Nanobody design against a bacterial nucleotidyltransferase domain protein

The target is a bacterial polymerase beta nucleotidyltransferase domain-containing protein, possibly just one domain of it. The binder is a 119-residue nanobody.

Target sequence: MQDMDKKNALILGRDYVNFLVSNRYYNVKEAFLFGSYTRGRFNDDSDIDIALVLAGYKDTIKELSNLMRLRRNFDLRIEPHPITEEDFKSGNPFAEEIKKGVKIL

Starting nanobody: QLQLVESGGGLVQPGGSLRLSCEASGFTFSNKRVYWYRQAPGKQRELVAFISKSGSTLYADSVKGRFTISRDNAKNTVYLQMNSLRPEDTAIYYCVTGHHPNGDAHEYWGKGTPVTVSS

Predicted complex (target, then binder):
Amino acid sequence: MQDMDKKNALILGRDYVNFLVSNRYYNVKEAFLFGSYTRGRFNDDSDIDIALVLAGYKDTIKELSNLMRLRRNFDLRIEPHPITEEDFKSGNPFAEEIKKGVKIL
Amino acid sequence: QLQLVESGGGLVQPGGSLRLSCEASGFTFSNKRVYWYRQAPGKQRELVAFISKSGSTLYADSVKGRFTISRDNAKNTVYLQMNSLRPEDTAIYYCVTGHHPNGDAHEYWGKGTPVTVSS
Repeated sequence: MQDMDKKNALILGRDYVNFLVSNRYYNVKEAFLFGSYTRGRFNDDSDIDIALVLAGYKDTIKELSNLMRLRRNFDLRIEPHPITEEDFKSGNPFAEEIKKGVKIL
Repeated sequence: QLQLVESGGGLVQPGGSLRLSCEASGFTFSNKRVYWYRQAPGKQRELVAFISKSGSTLYADSVKGRFTISRDNAKNTVYLQMNSLRPEDTAIYYCVTGHHPNGDAHEYWGKGTPVTVSS
């Protein structure tokens, strides 16, 4: 196998997000690839970290559970990270890390 | 031989406590997200607890305040402390992580450890 590079990670991330939107699973406001692939510090074991800025939810673990189930239609290296619009705007350290990534939606 | 081994399940009365362990062999948990799922007979699996690479945690509403996930990197082990157990917590509990050796994406599941909460 191979080669997972930033370009391929972007393609996989976009496909996953488009699937979520096209099938009406989520109202995704913004999405980002972040983490290892955006900083050039990746290897074959690296996760594809996809942040999903979602409109309105209250139960983060329920959304994470569903997003993990849905990634099985794609690539198991995809690690979804739901975040509300409110938390994304808040300037917390996780939101700031996401903003350093590549916008894919 | 990459595997996850859960232990610590058993039969307990309502209100009791159990501590589940998940030990990885053949790879290291220290850079991994780890998930605890449970599955009651005839039901779909549900995510009950999650610990991130940095140690941040999330819990299902049904277990908040009663369950605590933690990690001991020196022992390559993740724990689920379950307090104030209820009959509805009866399930097989699985630890799960992603590990992608040789560029092949994999999701590793333990065989599960059964928990029965019965009066």

The target's site includes an acidic stretch (D44, D45, D47, D49), a helical face (T60, I61, L64, S65, M68), a basic patch (R71, R72, R77) around L76, and a strand carrying E79 and H81. Numbering is sequential along each chain, not by an antibody scheme.

All structures and binding effects here are computed predictions, not measurements. Each mutant makes replacements in the baseline, the best nanobody so far.

1. Problem: Binder H100, in CDR3, hydrogen-bonds to target D45 and D47 and packs against D45 and R77. How does H100->N affect predicted binding? Solution: Negatively. The mutant cannot be placed reliably on the target. Asparagine may fit less well in the loop as it stands.

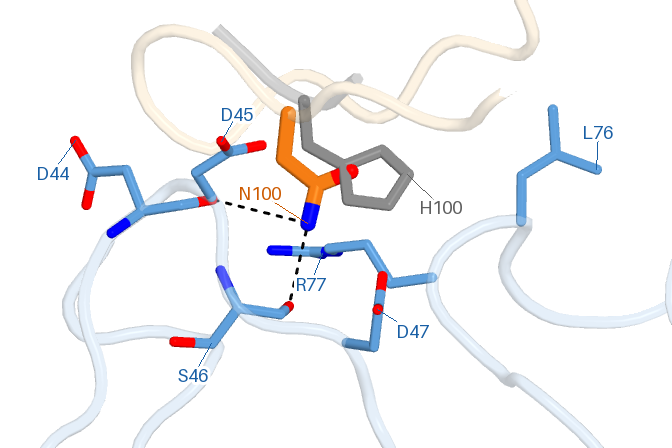
H100->N near target D45, D47 and R77, with the old side chain gray, the new one orange and target residues blue. In every panel, a dashed line is a polar contact in that particular model; the description keeps to bonds found in a majority of the models.

2. Problem: Binder E107, in CDR3, forms salt bridges with target R71 and R72. After E107->R, does predicted binding go down? Solution: Yes, sharply. No dependable bound structure emerges. The likely cause is charge reversal, which turns attraction to the target's arginines into repulsion.

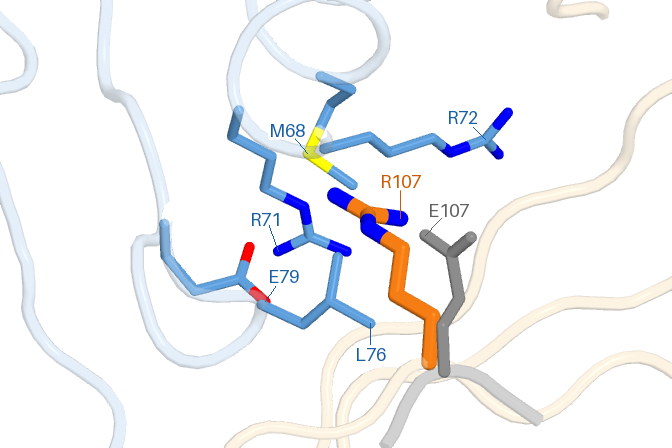
E107->R, overlaid on the baseline pose, near target R71 and R72.

3. Problem: Binder F50, in CDR2, rests against target L64, and A105, in CDR3, against target L76 and R77. Is F50->W/A105->Y predicted to improve on the baseline? Solution: No, it is a large step backward. Its placement is uncertain. Both side chains grow, so crowding at either position is plausible.

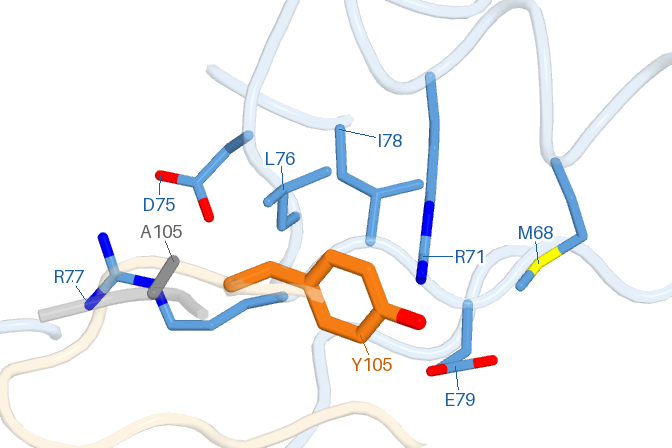
A105->Y, overlaid on the baseline pose, near target R71, L76 and R77.

4. Problem: Binder K32, in CDR1, forms a salt bridge with target D45, while L58, in CDR2, lies against target T60 and I61. How does K32->S/L58->T affect predicted binding? Solution: Negatively. The new contacts cannot be read reliably. Serine lacks the charge and threonine offers less hydrophobic surface, and either loss could matter.

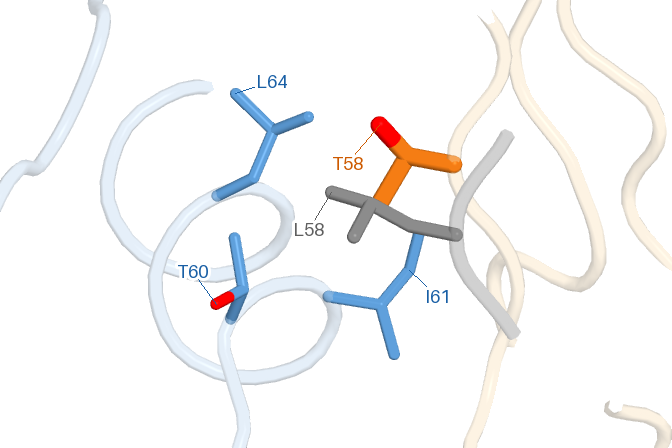
L58->T near target T60, I61 and L64.

5. Problem: Binder A105 sets its methyl group against target L76 and R77. After A105->Y alone, does predicted binding go down? Solution: Yes, it goes down. There is no convincing bound arrangement, perhaps because a rigid ring fits poorly here. The steeper fall in mutant 3 suggests that F50->W adds a cost there.

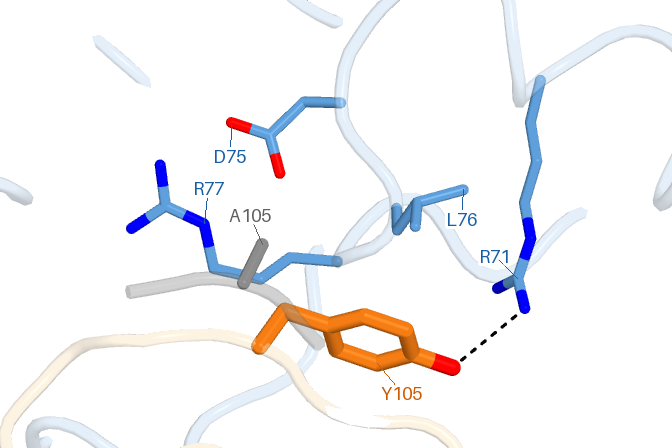
A105->Y near target D75, L76 and R77.

6. Problem: Binder H100 engages target D45, D47 and R77, binder D104 has no steady partner, and binder H106 grazes target L76. Is H100->D/D104->F/H106->G a predicted improvement? Solution: No, it is much worse. The complex is poorly defined. Aspartate may be repelled by the acidic stretch, and the other replacements may reshape CDR3.

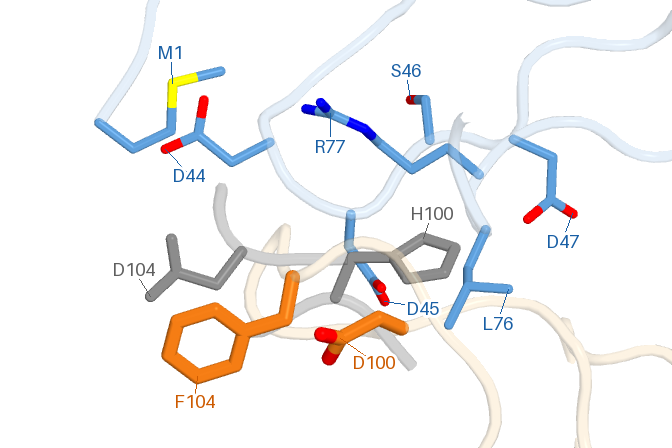
H100->D/D104->F, overlaid on the baseline pose, near target D45, D47 and R77.

7. Problem: Binder Y35 contacts target M68 and hydrogen-bonds to E79. Binder N102 brushes target D44, and binder E107 pairs with target R71 and R72. How does Y35->S/N102->H/E107->D affect predicted binding? Solution: Very negatively. No trustworthy placement results. Serine and aspartate may be too short for the old contacts, though no replacement is isolated.

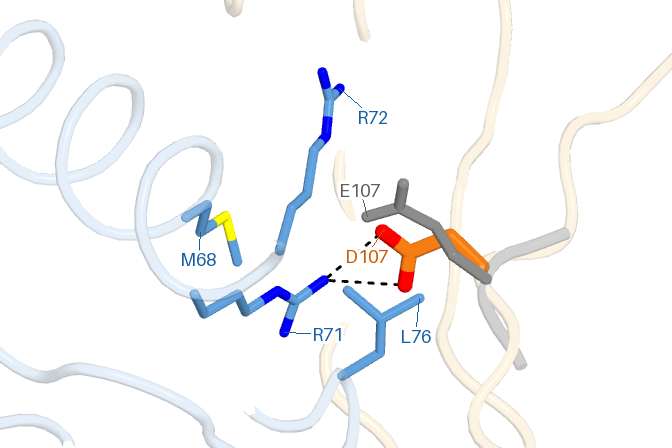
E107->D near target R71, R72 and L76.

8. Problem: Binder R33, in CDR1, forms salt bridges with target D47, D49 and E79 and hydrogen-bonds to H81. Binder H99 hydrogen-bonds to target D45, and binder N102 skims D44. After R33->N/H99->A/N102->Y, does predicted binding go down? Solution: Yes, a long way. The binding geometry is unresolved. Removing several partners of the target's acids together may be responsible, but the blame cannot be pinned on one position.

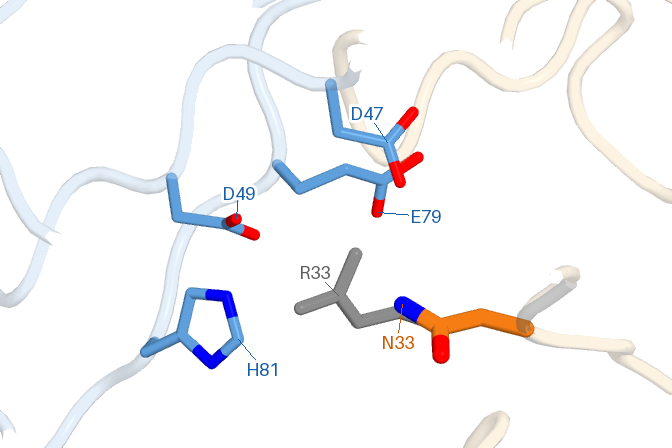
R33->N, overlaid on the baseline pose, near target D47, D49, E79 and H81.

9. Problem: Binder S56 (CDR2) and G98 (CDR3) have no steady target contact, and N102 only brushes target D44. Is S56->R/G98->T/N102->R predicted to improve on the baseline? Solution: Yes, and it becomes the new baseline. R56 lies against target F94, T98 hydrogen-bonds to target R71 and packs against L76, and R102 still only brushes D44. Binder H100 gains contacts along target D44 to S46, while binder G103 and A105 lose their hold on R77. The added contacts at 56 and 98 probably explain the gain, in unknown shares.

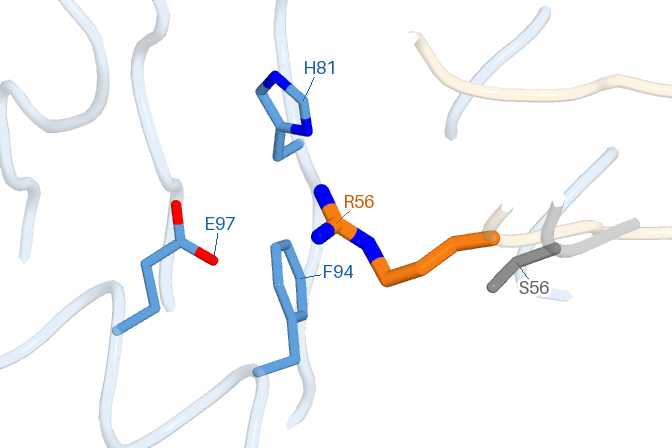
S56->R near target H81, F94 and E97.

10. Problem: Binder R56 rests on target F94, binder Y59 grazes I61, and binder E107 pairs with R71 and R72. How does R56->T/Y59->R/E107->R affect predicted binding? Solution: Very negatively. No reliable complex emerges. Given mutant 2, repulsion at 107 could be enough to account for this.

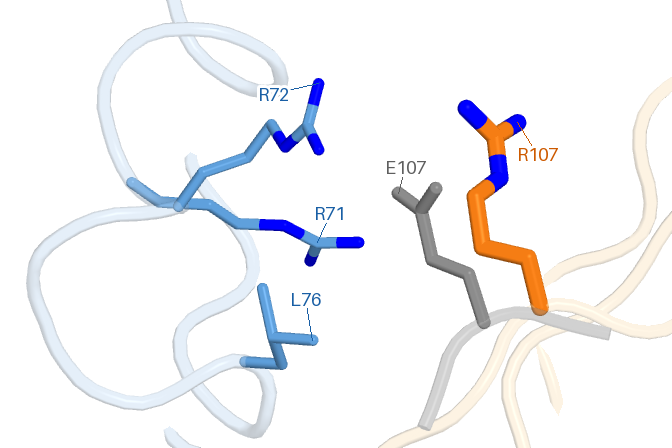
E107->R near target R71, R72 and L76.

11. Problem: Binder R56 and L58 pack against target F94 and T60, respectively. After R56->I/L58->S, does predicted binding go down? Solution: Yes, it goes down. I56 hardly reaches target F94 and E97, and S58 just skims I61. The shorter side chains seem to lose more than is recovered elsewhere, where binder F50 and A60 meet target I61 and binder K32 hydrogen-bonds to the D45 backbone.

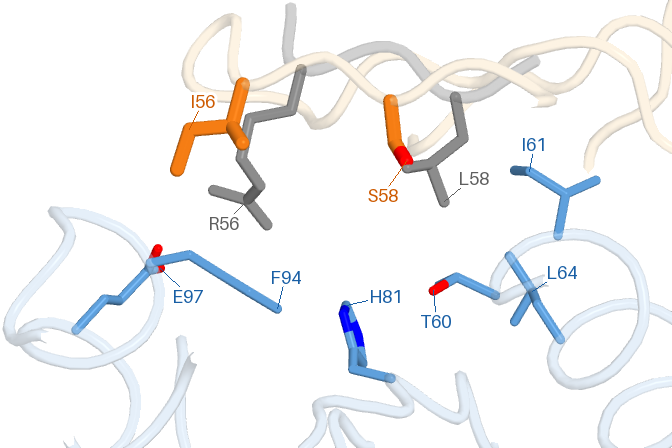
R56->I/L58->S near target T60, I61, F94 and E97.

12. Problem: Binder H106 makes glancing contact with target L76. Is H106->W a predicted improvement? Solution: No, it is roughly equal, so the baseline stays. The larger ring also only grazes L76, suggesting that this side chain contributes little to the interface.

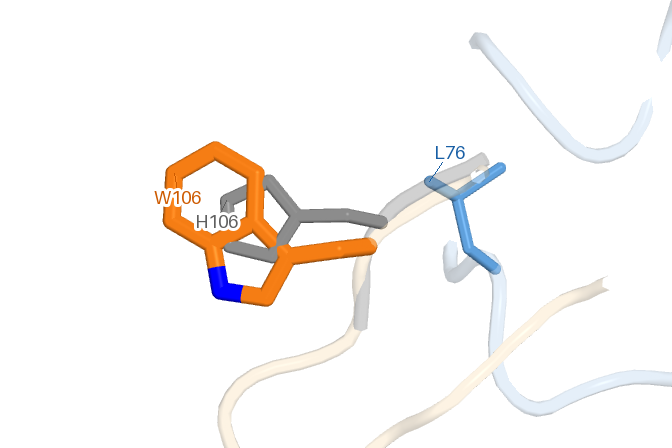
H106->W near target L76.

13. Problem: Binder F29, in CDR1, has no steady target contact, and A105 sits against target L76. How is predicted binding affected by F29->L/A105->G? Solution: It isn't, really, and neither replacement is kept. L29 likewise has no regular partner, and G105 lightly touches target L76 and R77. The alanine methyl group appears dispensable.

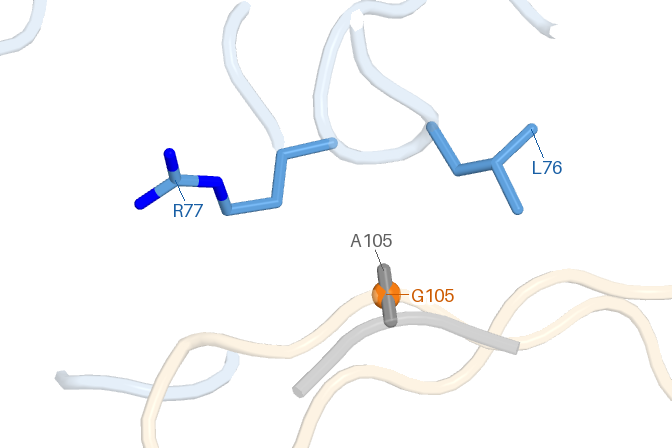
A105->G near target L76 and R77.

14. Problem: Binder A105 contacts target L76, and binder E107 bridges target R71 and R72. After A105->R/E107->D, does predicted binding go down? Solution: Yes, it goes down. R105 still packs against L76, but D107 pairs only with R71, and binder H100 loses contacts along target D44 to S46. Aspartate may keep the charge yet lack the reach, or the bulky arginine may displace CDR3.

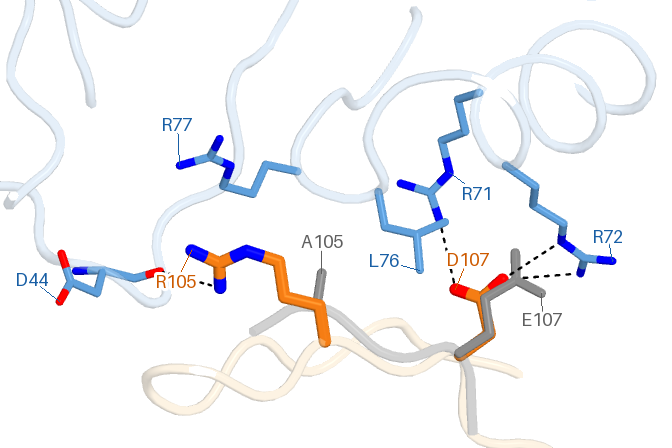
A105->R/E107->D near target R71, R72 and L76.

15. Problem: Binder R33 forms salt bridges with target D47, D49 and E79, and binder L58 rests on target T60. Is R33->K/L58->F predicted to improve on the baseline? Solution: No, it is a step backward. K33 packs against E79 and hydrogen-bonds to the target's P80 backbone, without salt bridges, while F58 meets T60 and I61. An unpaired lysine charge may be costly, though the phenylalanine could also contribute.

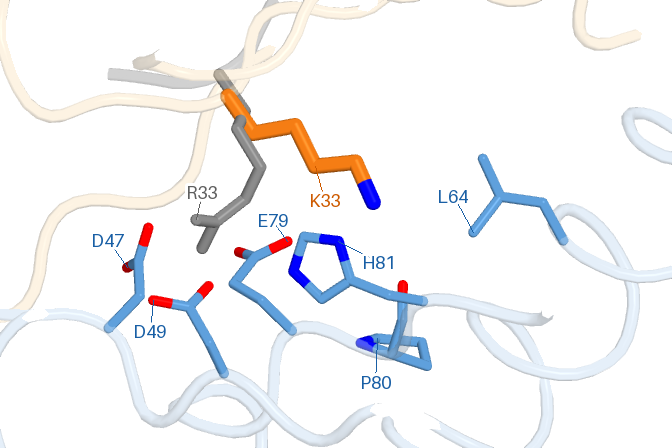
R33->K near target D47, D49, E79 and P80.

16. Problem: Binder G55 and D104 lack steady target contacts, and H106 grazes target L76. How is predicted binding affected by G55->D/D104->I/H106->R? Solution: Hardly at all, and the baseline stays. D55 and I104 find no lasting partner, R106 still only grazes L76, and binder A105 regains contact with target R77. These positions probably tolerate new charges and shapes because they are peripheral.

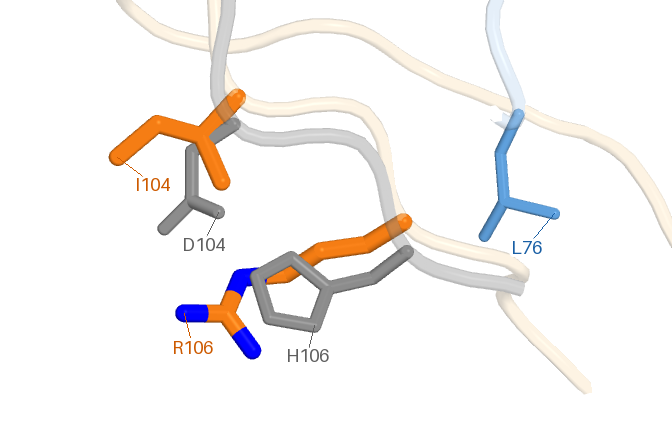
D104->I/H106->R near target L76.

17. Problem: Binder R56 lies on target F94, and binder H99 now only brushes target D45. After R56->L/H99->D, does predicted binding go down? Solution: Yes, steeply. The mutant has no dependable placement. As in mutant 6, a new aspartate near the acidic stretch may be repelled, and leucine may also fall short of F94.

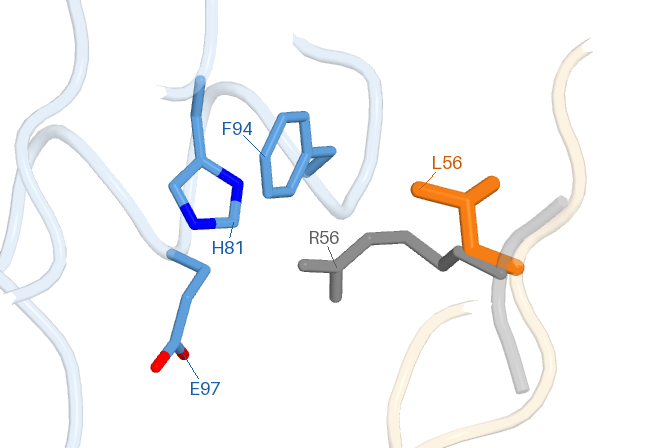
R56->L near target H81, F94 and E97.

18. Problem: Binder H100 hydrogen-bonds to target D47 and the backbone of D44 and D45, and packs against D45, S46 and R77. Binder P101 skims D45. Is H100->N/P101->S a predicted improvement? Solution: Yes, and both replacements enter the baseline. N100 hydrogen-bonds to the backbone of target D44 and S46 and still rests on D45 and R77, while S101 makes only slight contact. Binder R102 and G103 gain hydrogen bonds from their backbones to D45 and D44, respectively. H100->N alone fares worse in mutant 1, so removing proline may let the loop settle around asparagine, although the replacements from mutant 9 could also matter.

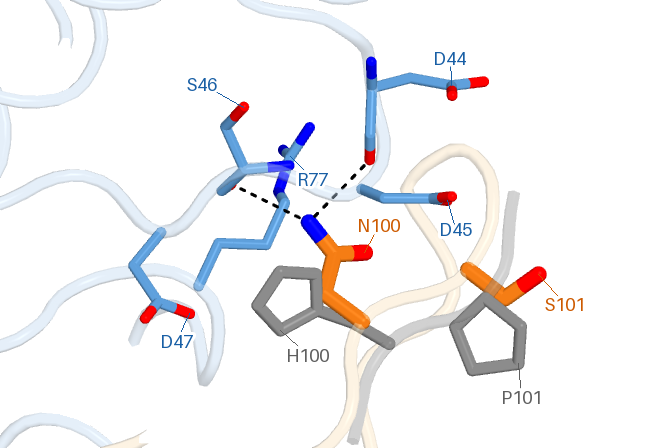
H100->N/P101->S near target D44, D45, S46 and R77.

19. Problem: Binder R33 now packs against target E79 and H81, hydrogen-bonds to the P80 backbone, and forms a salt bridge only with E79. How does R33->V affect predicted binding? Solution: Very positively, and the replacement is kept. V33 simply rests against E79, and the gains appear in CDR2. Binder S54 hydrogen-bonds to target E97, binder R56 bonds to the P82 backbone, and binder L58 meets I61. A compact, nonpolar side chain may let CDR2 sit closer, an advantage that long, charged lysine or polar asparagine need not share.

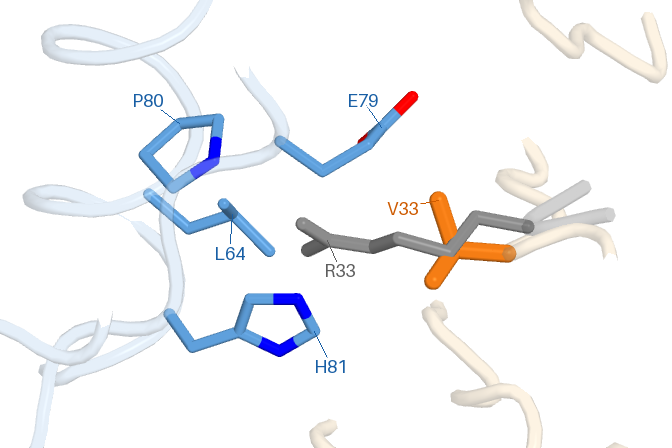
R33->V near target L64, E79, P80 and H81.

The best design overall is mutant 19, which carries R33->V/S56->R/G98->T/H100->N/P101->S/N102->R. It is predicted to bind far better than the starting nanobody, and its interface is modelled with confidence.

Final nanobody: QLQLVESGGGLVQPGGSLRLSCEASGFTFSNKVVYWYRQAPGKQRELVAFISKSGRTLYADSVKGRFTISRDNAKNTVYLQMNSLRPEDTAIYYCVTTHNSRGDAHEYWGKGTPVTVSS

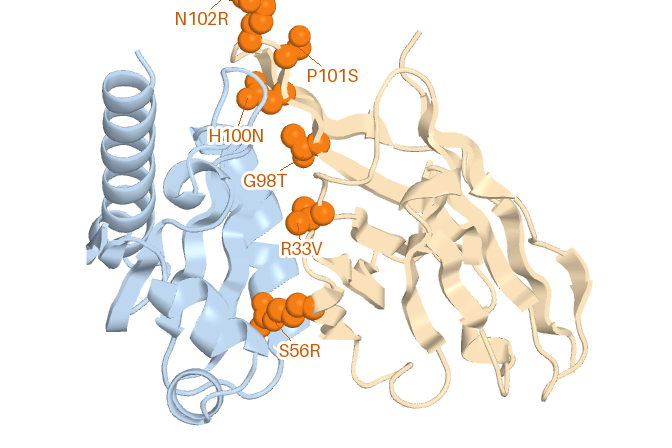
The final complex, with the target pale blue, the binder pale orange and side chains that differ from the start as orange spheres.

At this target's basic patch, the predictions favor glutamate at binder 107, long enough to reach R71 and R72. Threonine at binder 98 adds a hydroxyl for R71 and packing for L76, and a small residue suits 105. At the acidic stretch, they favor a positive binder K53 facing target D47 and D49, with a CDR3 that makes backbone hydrogen bonds, as it does with N100 and S101 together.

On the helical face, the favored design keeps hydrophobic binder Y35, L47, F50 and L58, with the Y35 hydroxyl bonding to target E79. Valine at binder 33 gives the clearest predicted gain from a single replacement. It is accompanied by a long arginine at 56, reaching target F94 and P82, and a serine at 54, bonding to target E97. Binder positions 29, 55, 104 and 106 appear tolerant.

The predictions disfavor arginine at binder 107 and tyrosine at 105. Less certainly, since the evidence comes from combined replacements, they also disfavor aspartate at 99 or 100, tryptophan at 50, lysine at 33, and shorter side chains at 35, 56, 58 or 107.